Q: An arginine on one of the target's helices meets both the framework and CDR2 of the starting nanobody. The target is sirohydrochlorin cobaltochelatase from Methanosarcinales, possibly just one domain of it.

The target sequence is: MDEIGILVMGHGSKLPYNKEIVESVAKNLAKKHDIRVQTAYMGMNEPSIEEGLRMLAETGVKRIVAVPIFLAHGVHTLKDIPRVLGVSEGKTESITVNGNTVEVSYAGPLGADERIADIAFSRVQEVL

The starting nanobody is: EVQLVESGGGLVQAGGSLRLSCVASGIILEKRLMAWYRQPPGNERDWVATIEGELLTYADSVKGRFTVSRDNAKNTLYLQMNSLEPEDTATYYCWDYDFDIWGQGTLVTVSS

This is the structural model for those sequences.
């Protein structure tokens, strides 16, 4: 975990809810794992993916793992994000941003995880 | 109203160069996530290149030959195409991620 930064990437929205979720995930990842975490968004919100990569690179981490806070794969995670990053899912590439070169890996979305079902059931319980 | 207008296409000999422009109105292009795509005759629209801030990425088929740049003062995105091949013949489009808008396209024909 040393020398790794995490870029948590959200879709972005004019409404606050996506940003609130992504920031909460980033805060909890940083707290639980004592690791540098930076948020970034594809659009509507700051920082952009490029700005987030730059901000992490400036902290001196050697490697960035970019993780999309998306439920499932779609056009954004399959095409748009890897085209912005220059990194295919599960691969690592050297990326230069603002004169800083870091290794960037692109992780998959949340996917079919049992923990999501637990969350969904909590939402059910809230309206019973 | 947000508009993207491509220009600079035309007929060029194989091995030649062209510079395409995409002029934006209604938005400021600086730092935005934008891309170039192309649609060869009778085929699907293919990704060419993406820019966000200073990050530039390219499709494998155009790496080393095509360069994207942005002129913030002119609010214009460029695609410099060098060492053109007949396979580069297509209508070229610029695209803005946030608004999901396309220009009308500009035709590039590369003759052998």
């Amino acid at each position: 975990m040393d020398e790794i930064g995490i870029l948590v990437m959200g879709h972005g929205s004019k409404l606050p809810y996506n940003k609130e979720i992504v920031e909460s995930v980033a805060k909890n990842l940083a707290k639980k794992h004592d690791i540098r975490v930076q948020t970034a968004y594809m659009g509507m919100n700051e920082p952009s993916i490029e700005e987030g990569l730059r901000m992490l690179a400036e902290t001196g981490v050697k490697r960035i793992v970019a993780v999309p806070i998306f439920l499932a794969h779609g056009v954004h995670t399959l095409k748009d994000i890897p085209r912005v990053l220059g990194v295919s899912e599960g691969k690592t590439e050297s990326i230069t941003v603002n004169g800083n070169t870091v290794e960037v890996s692109y992780a998959g979305p949340l996917g079919a995880d049992e923990r999501i079902a637990d969350i969904a059931f909590s939402r059910v319980q809230e309206v019973l | 109203e947000v508009q993207l207008v491509e220009s600079g296409g035309g007929l060029v000999q194989a091995g030649g160069s062209l510079r395409l422009s995409c002029v934006a109105s209604g938005i400021i292009l600086e730092k935005r996530l934008m891309a170039w795509y192309r649609q060869p005759p009778g085929n699907e629209r293919d990704w060419v290149a993406t820019i966000e801030g200073e990050l530039l990425t390219y499709a494998d088929s155009v790496k080393g030959r095509f360069t994207v740049s942005r002129d913030n003062a002119k609010n214009t995105l460029y695609l410099q195409m060098n060492s053109l091949e007949p396979e580069d013949t297509a209508t070229y489009y610029c695209w803005d991620y946030d608004f999901d808008i396309w220009g009308q396209g500009t035709l590039v024909t590369v003759s052998s």

With residues numbered sequentially along each chain, not by an antibody scheme, how do the two fit together?

A: All structures and binding changes here are computed, and no measurement confirms them. That arginine is target R83, which hydrogen-bonds to binder Y37 and lies against binder W47, T50 and T57. CDR2 also covers target S48, E50 and V84, while CDR3 reaches target M42, M44, H76 and D80. Each mutant is compared with the parent sequence, meaning the best design so far.

Q: What does G53→A + D98→T do in the binder?

A: It is predicted to weaken binding greatly, and no reliable complex emerges. In the parent, G53 in CDR2 just grazes target E50, and D98 in CDR3 rests on target M44. One replacement adds a methyl group and the other trades a charge for a branched side chain, but their effects cannot be separated.

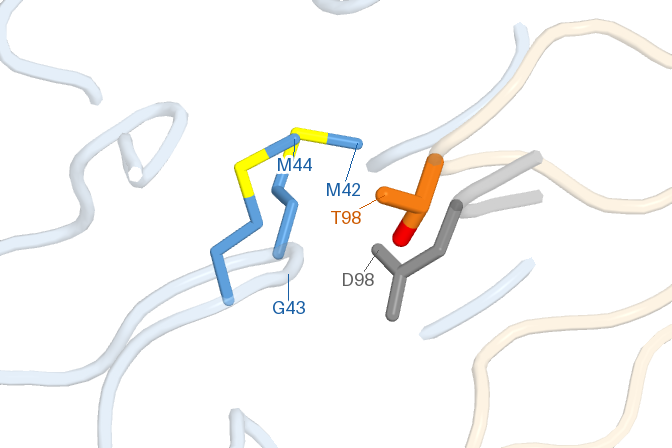
D98→T beside target M42, G43 and M44, with the old side chain gray, the new one orange and target residues blue. The close-ups each come from a single predicted structure, whose polar contacts are dashed; the text goes by what most predictions agree on, which may be fewer bonds.

Q: What about Y97→F in CDR3?

A: This is expected to enhance affinity. Y97 touches target M42, H76 and D80. F97 keeps M42 and H76, leaves D80 and gains H11 and G43, so the ring may settle better without its hydroxyl. Elsewhere, binder T57 loses touch with target G86, and an unfavorable approach between binder E54 and target E50 disappears, which could also help. F97 joins the parent sequence.

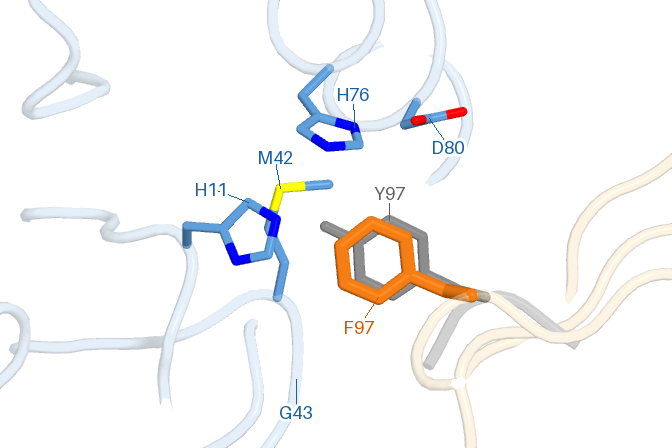
Y97→F among target H11, M42, G43, H76 and D80.

Q: How does E52→D in CDR2 fare?

A: It ranks worse. E52 lies against target S48, E50 and V84 and hydrogen-bonds to the backbone of I49 and E50. Aspartate retains the E50 bond and the V84 contact but seems too short for the rest. Binder L33 picks up target M42, apparently without making up the loss.

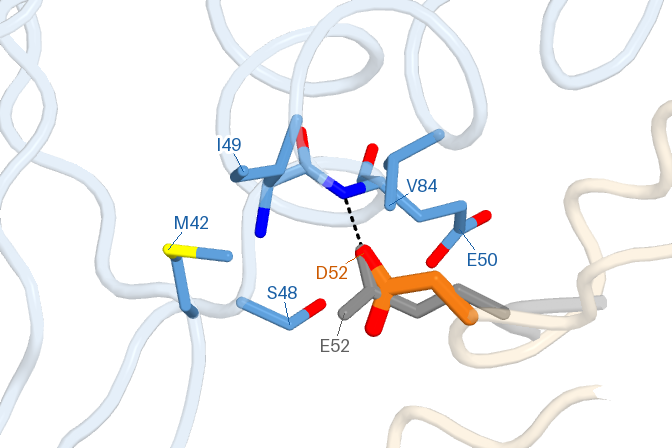
E52→D near target S48, I49, E50 and V84.

Q: And E52→Y?

A: Tyrosine comes out behind in the prediction. It touches target M42, S48, I49 and V84, and hydrogen-bonds to the backbone of Y41 and M42 instead of I49 and E50. Binder E54 also gains a backbone hydrogen bond to target E50. These contacts look reasonable and do not explain the decline.

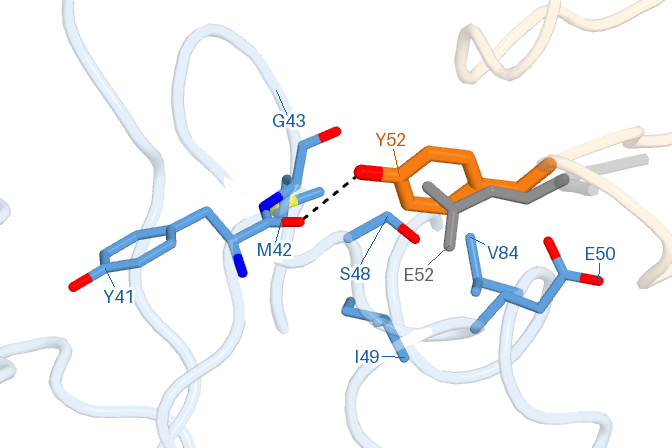
E52→Y with target Y41, M42, S48, I49 and V84.

Q: What follows from L55→V, also in CDR2?

A: A large drop in affinity is expected, and the model cannot place the nanobody with confidence. L55 leans on target E50, near a hydrophobic patch formed by L53, V84, I95 and V97. Valine is shorter and branches next to the backbone, so it may lose reach or disturb the loop.

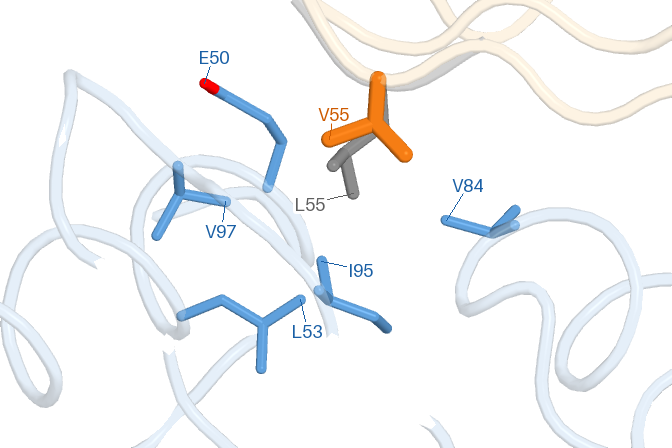
L55→V laid onto the parent's pose, near target E50, L53, V84, I95 and V97.

Q: What does E52→F give?

A: It ranks about level with the parent sequence, which stays as it is. F52 contacts target M42, S48, I49 and V84, and binder L33 gains M42. Nonpolar contact plausibly offsets the glutamate's lost hydrogen bonds. Since tyrosine touches the same residues yet ranks worse, its hydroxyl may be costly to accommodate.

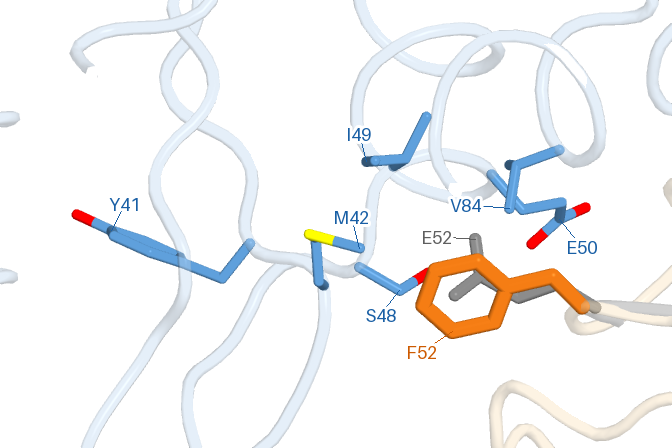
E52→F against target M42, S48, I49 and V84.

Q: How about K31→R + T50→N?

A: The pair is predicted to weaken binding. In CDR1, K31 forms a salt bridge with target E51, and R31 keeps it while adding one to E46. In CDR2, T50 touches target R83 and V84, but N50 touches only R83. Binder E52 also loses V84, and T57 no longer lies against R83. Looser packing may outweigh the added charge pair, though neither replacement is tested alone.

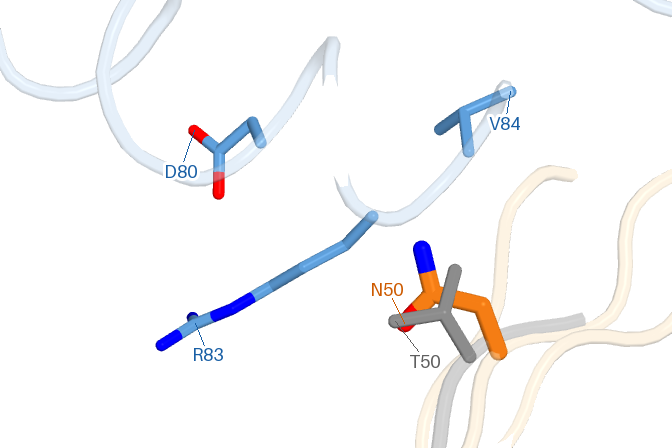
T50→N beside target D80, R83 and V84.

Q: What happens with F97→S + D98→G?

A: This mutant ranks far worse and has no dependable binding arrangement. The parent's F97 sits among target H11, M42, G43 and H76, with D98 against G43 and M44. Serine and glycine remove most of that side-chain bulk, probably leaving CDR3 little to hold on with.

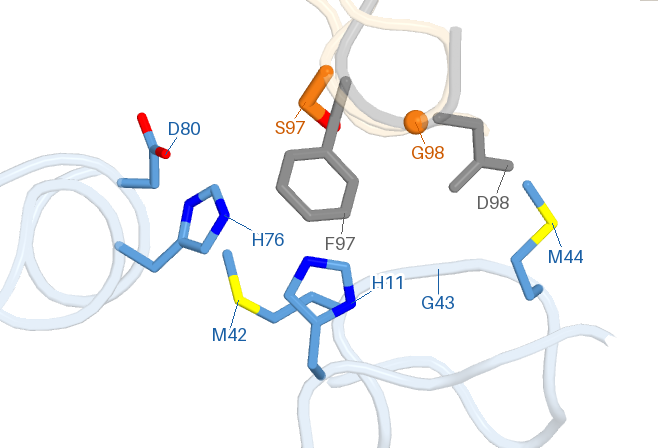
F97→S + D98→G laid onto the parent's pose, near target H11, M42, G43, M44 and H76.

Q: And L33→R in CDR1?

A: It is expected to reduce affinity sharply, leaving the docking uncertain. L33 makes a hydrophobic contact with target V84. Although target D80 is nearby, a long, charged side chain probably fits poorly between the nonpolar V84 and M42.

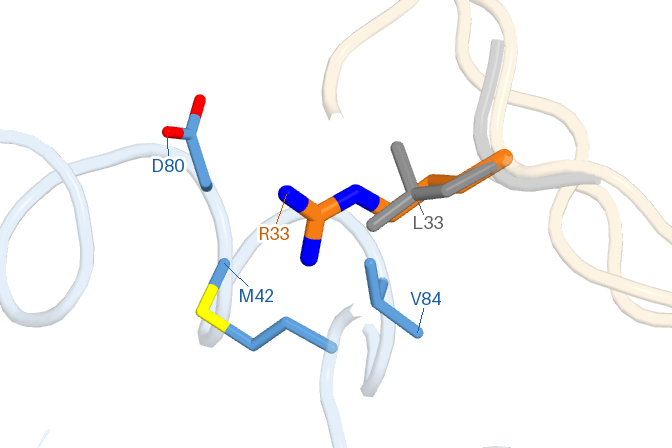
L33→R laid onto the parent's pose, near target M42, D80 and V84.

Q: Where does L55→I land?

A: It comes out behind in the prediction. Isoleucine touches target E50 just as leucine does, and binder E52 gains contact with target I49, so the contacts offer no clear cause. Isoleucine shares valine's branching near the backbone, which may suit this position poorly.

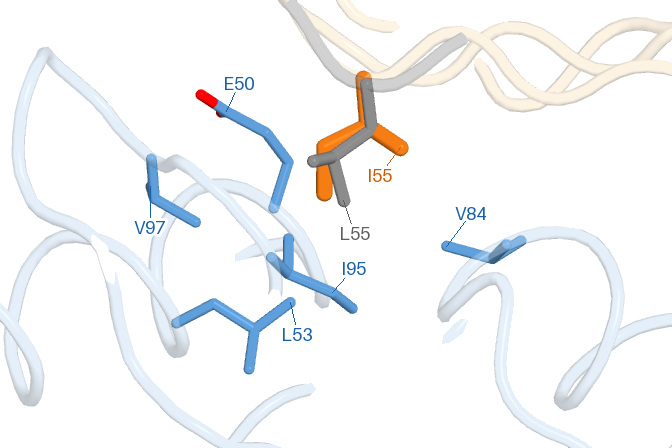
L55→I near target E50, L53, V84 and V97.

Q: What is the effect of D98→E?

A: It is predicted to strengthen binding. D98 rests against target G43 and M44. E98 gives up G43 but stays on M44 and hydrogen-bonds to its backbone. The extra methylene likely brings the same charge within reach of that partner. E98 is carried forward alongside F97.

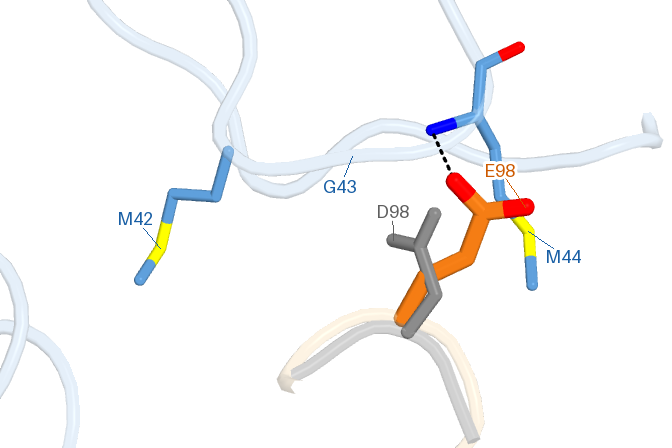
D98→E beside target M42, G43 and M44.

Q: What about L33→N + L55→P?

A: The mutant falls far behind in the prediction, with no trustworthy complex. In the current parent, L33 touches target V84, and L55 touches target E50 and V97. Asparagine puts a polar group at a hydrophobic contact, while proline constrains the CDR2 backbone. Either or both could be responsible.

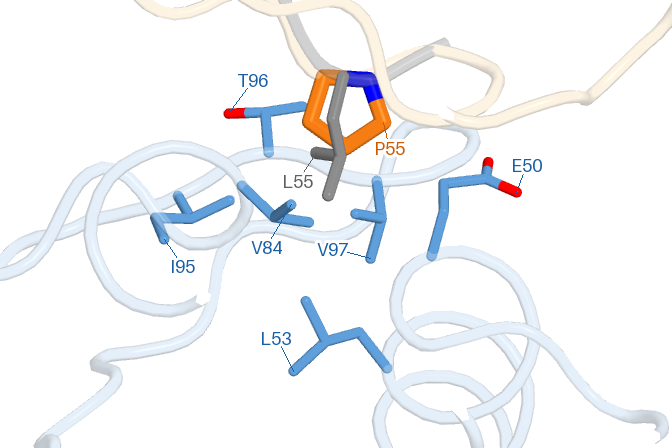
L55→P laid onto the parent's pose, near target E50, L53, V84 and V97.

Q: How does L55→F compare?

A: It ranks worse. The ring keeps leucine's contacts with target E50 and V97 and adds L53, while binder E54 gains a backbone hydrogen bond to E50. Those gains do not account for the result. Taken with valine and isoleucine, it suggests that leucine's shape matters more than hydrophobicity alone.

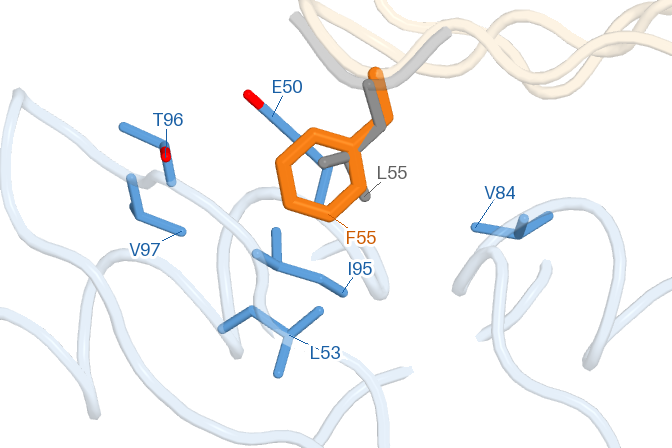
L55→F near target E50, L53, V84, I95 and V97.

Q: What comes of E52→M + T57→N in CDR2?

A: Together they are expected to enhance affinity. M52 gives up the glutamate's hydrogen bonds but touches target M42 and I49 as well as S48, E50 and V84. This flexible, uncharged chain may fit the partly nonpolar surface well. N57 loses threonine's packing against target R83, keeps the hydrogen bond to its backbone and adds one to the backbone of V84. Binder L33 also gains M42. The credit cannot be divided, and both replacements enter the parent sequence.

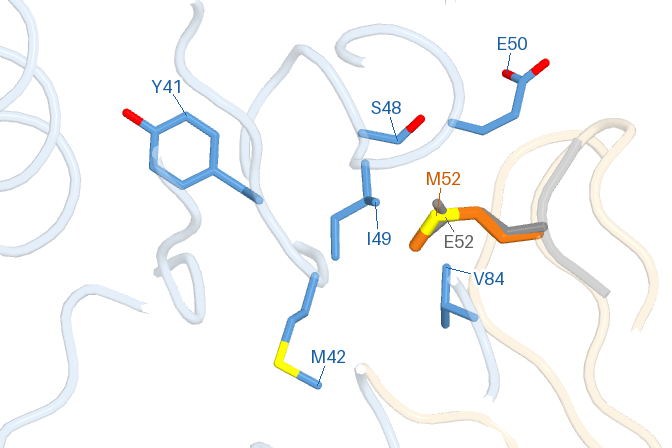
E52→M among target M42, S48, I49, E50 and V84.

Q: And T50→S + G53→D?

A: This combination is predicted to weaken binding substantially. T50 rests on target R83 and V84, whereas S50, lacking the methyl group, only brushes R83. Where G53 hardly meets target E50, D53 presses a negative charge against it. Binder L33 loses M42 too. Both poorer packing and repulsion are plausible causes.

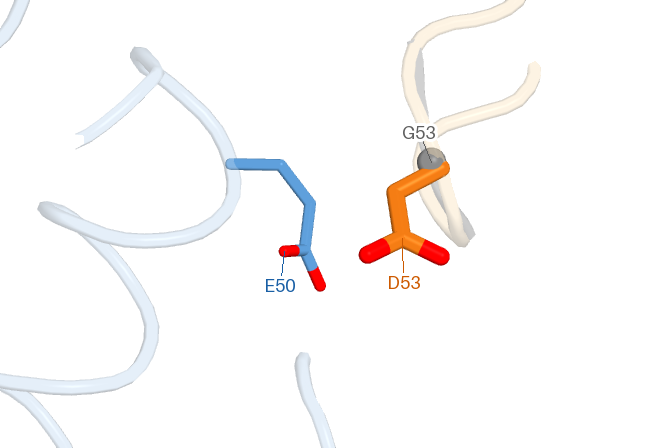
G53→D next to target E50.

Q: What does G53→T do by itself?

A: It is expected to reduce affinity. In place of glycine's glancing contact, T53 forms a backbone hydrogen bond with target E50, as binder E54 and L55 now do too. However, binder K31 loses its salt bridge to target E51. A side chain at 53 may shift the loops unfavorably, which would also fit the paired mutants carrying alanine or aspartate there.

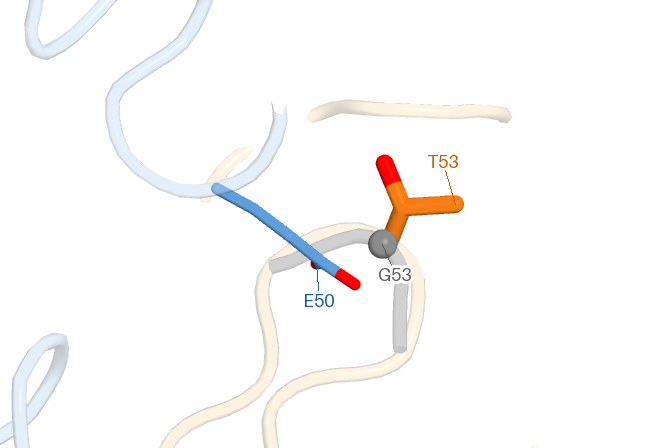
G53→T next to target E50.

Q: How does L33→S + F97→L turn out?

A: It ranks far worse, and no convincing bound structure is found. The parent's L33 touches target M42 and V84, and its F97 touches H11, M42, G43 and H76. Shrinking one and removing the other's ring probably erodes the packing around M42, though the share of each is unknown.

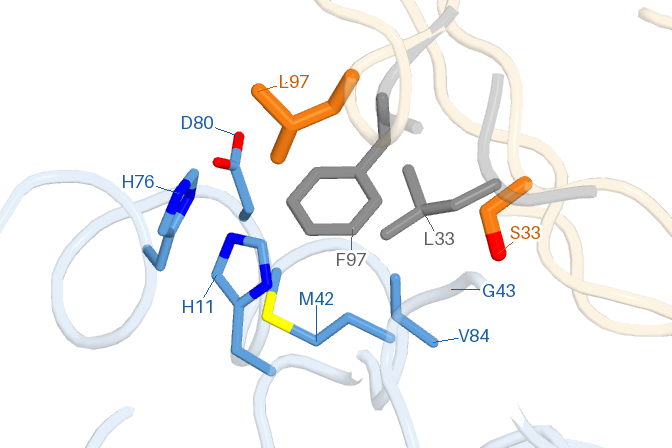
L33→S + F97→L laid onto the parent's pose, near target H11, M42, H76 and V84.

Q: Which design is best overall?

A: The one carrying E52→M + T57→N + Y97→F + D98→E. It ranks far better than the starting nanobody, and its interface is predicted with confidence.

Its sequence is: EVQLVESGGGLVQAGGSLRLSCVASGIILEKRLMAWYRQPPGNERDWVATIMGELLNYADSVKGRFTVSRDNAKNTLYLQMNSLEPEDTATYYCWDFEFDIWGQGTLVTVSS

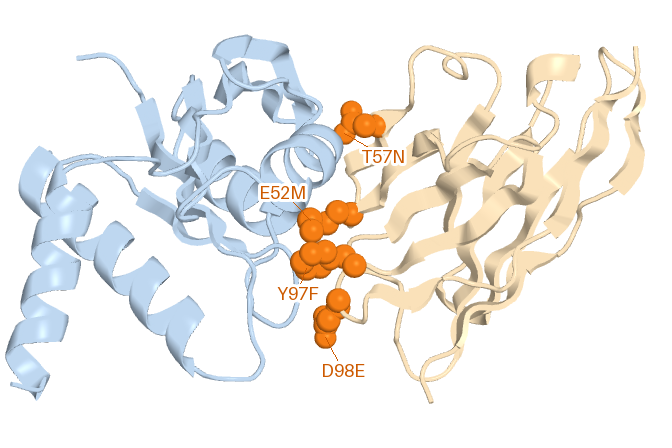
The final complex, with the target pale blue, the binder pale orange and side chains that differ from the start as orange spheres.

Q: What does this target want from a binder?

A: The predictions favor well-fitted nonpolar side chains around target M42 and V84. That means leucine at binder 33 and 55, phenylalanine at 97 beside target H11 and H76, and methionine at 52, supported only in combination with asparagine at 57. Polar groups are favored where they reach the target's backbone, as binder E98 does at M44 and N57 at R83 and V84.

The best design also keeps binder Y37, W47 and T50 around target R83, W95 against target D80, and K31 paired with target E51, although none of these is changed on its own.

The predictions argue against arginine at binder 33, aspartate or tyrosine at 52, and valine, isoleucine or phenylalanine at 55, and they favor keeping glycine at 53. Paired mutants also warn, less directly, against small polar residues at 33, losing the threonine at 50 or the ring at 97, and placing an acid against target E50. Extra contacts alone do not ensure stronger predicted binding.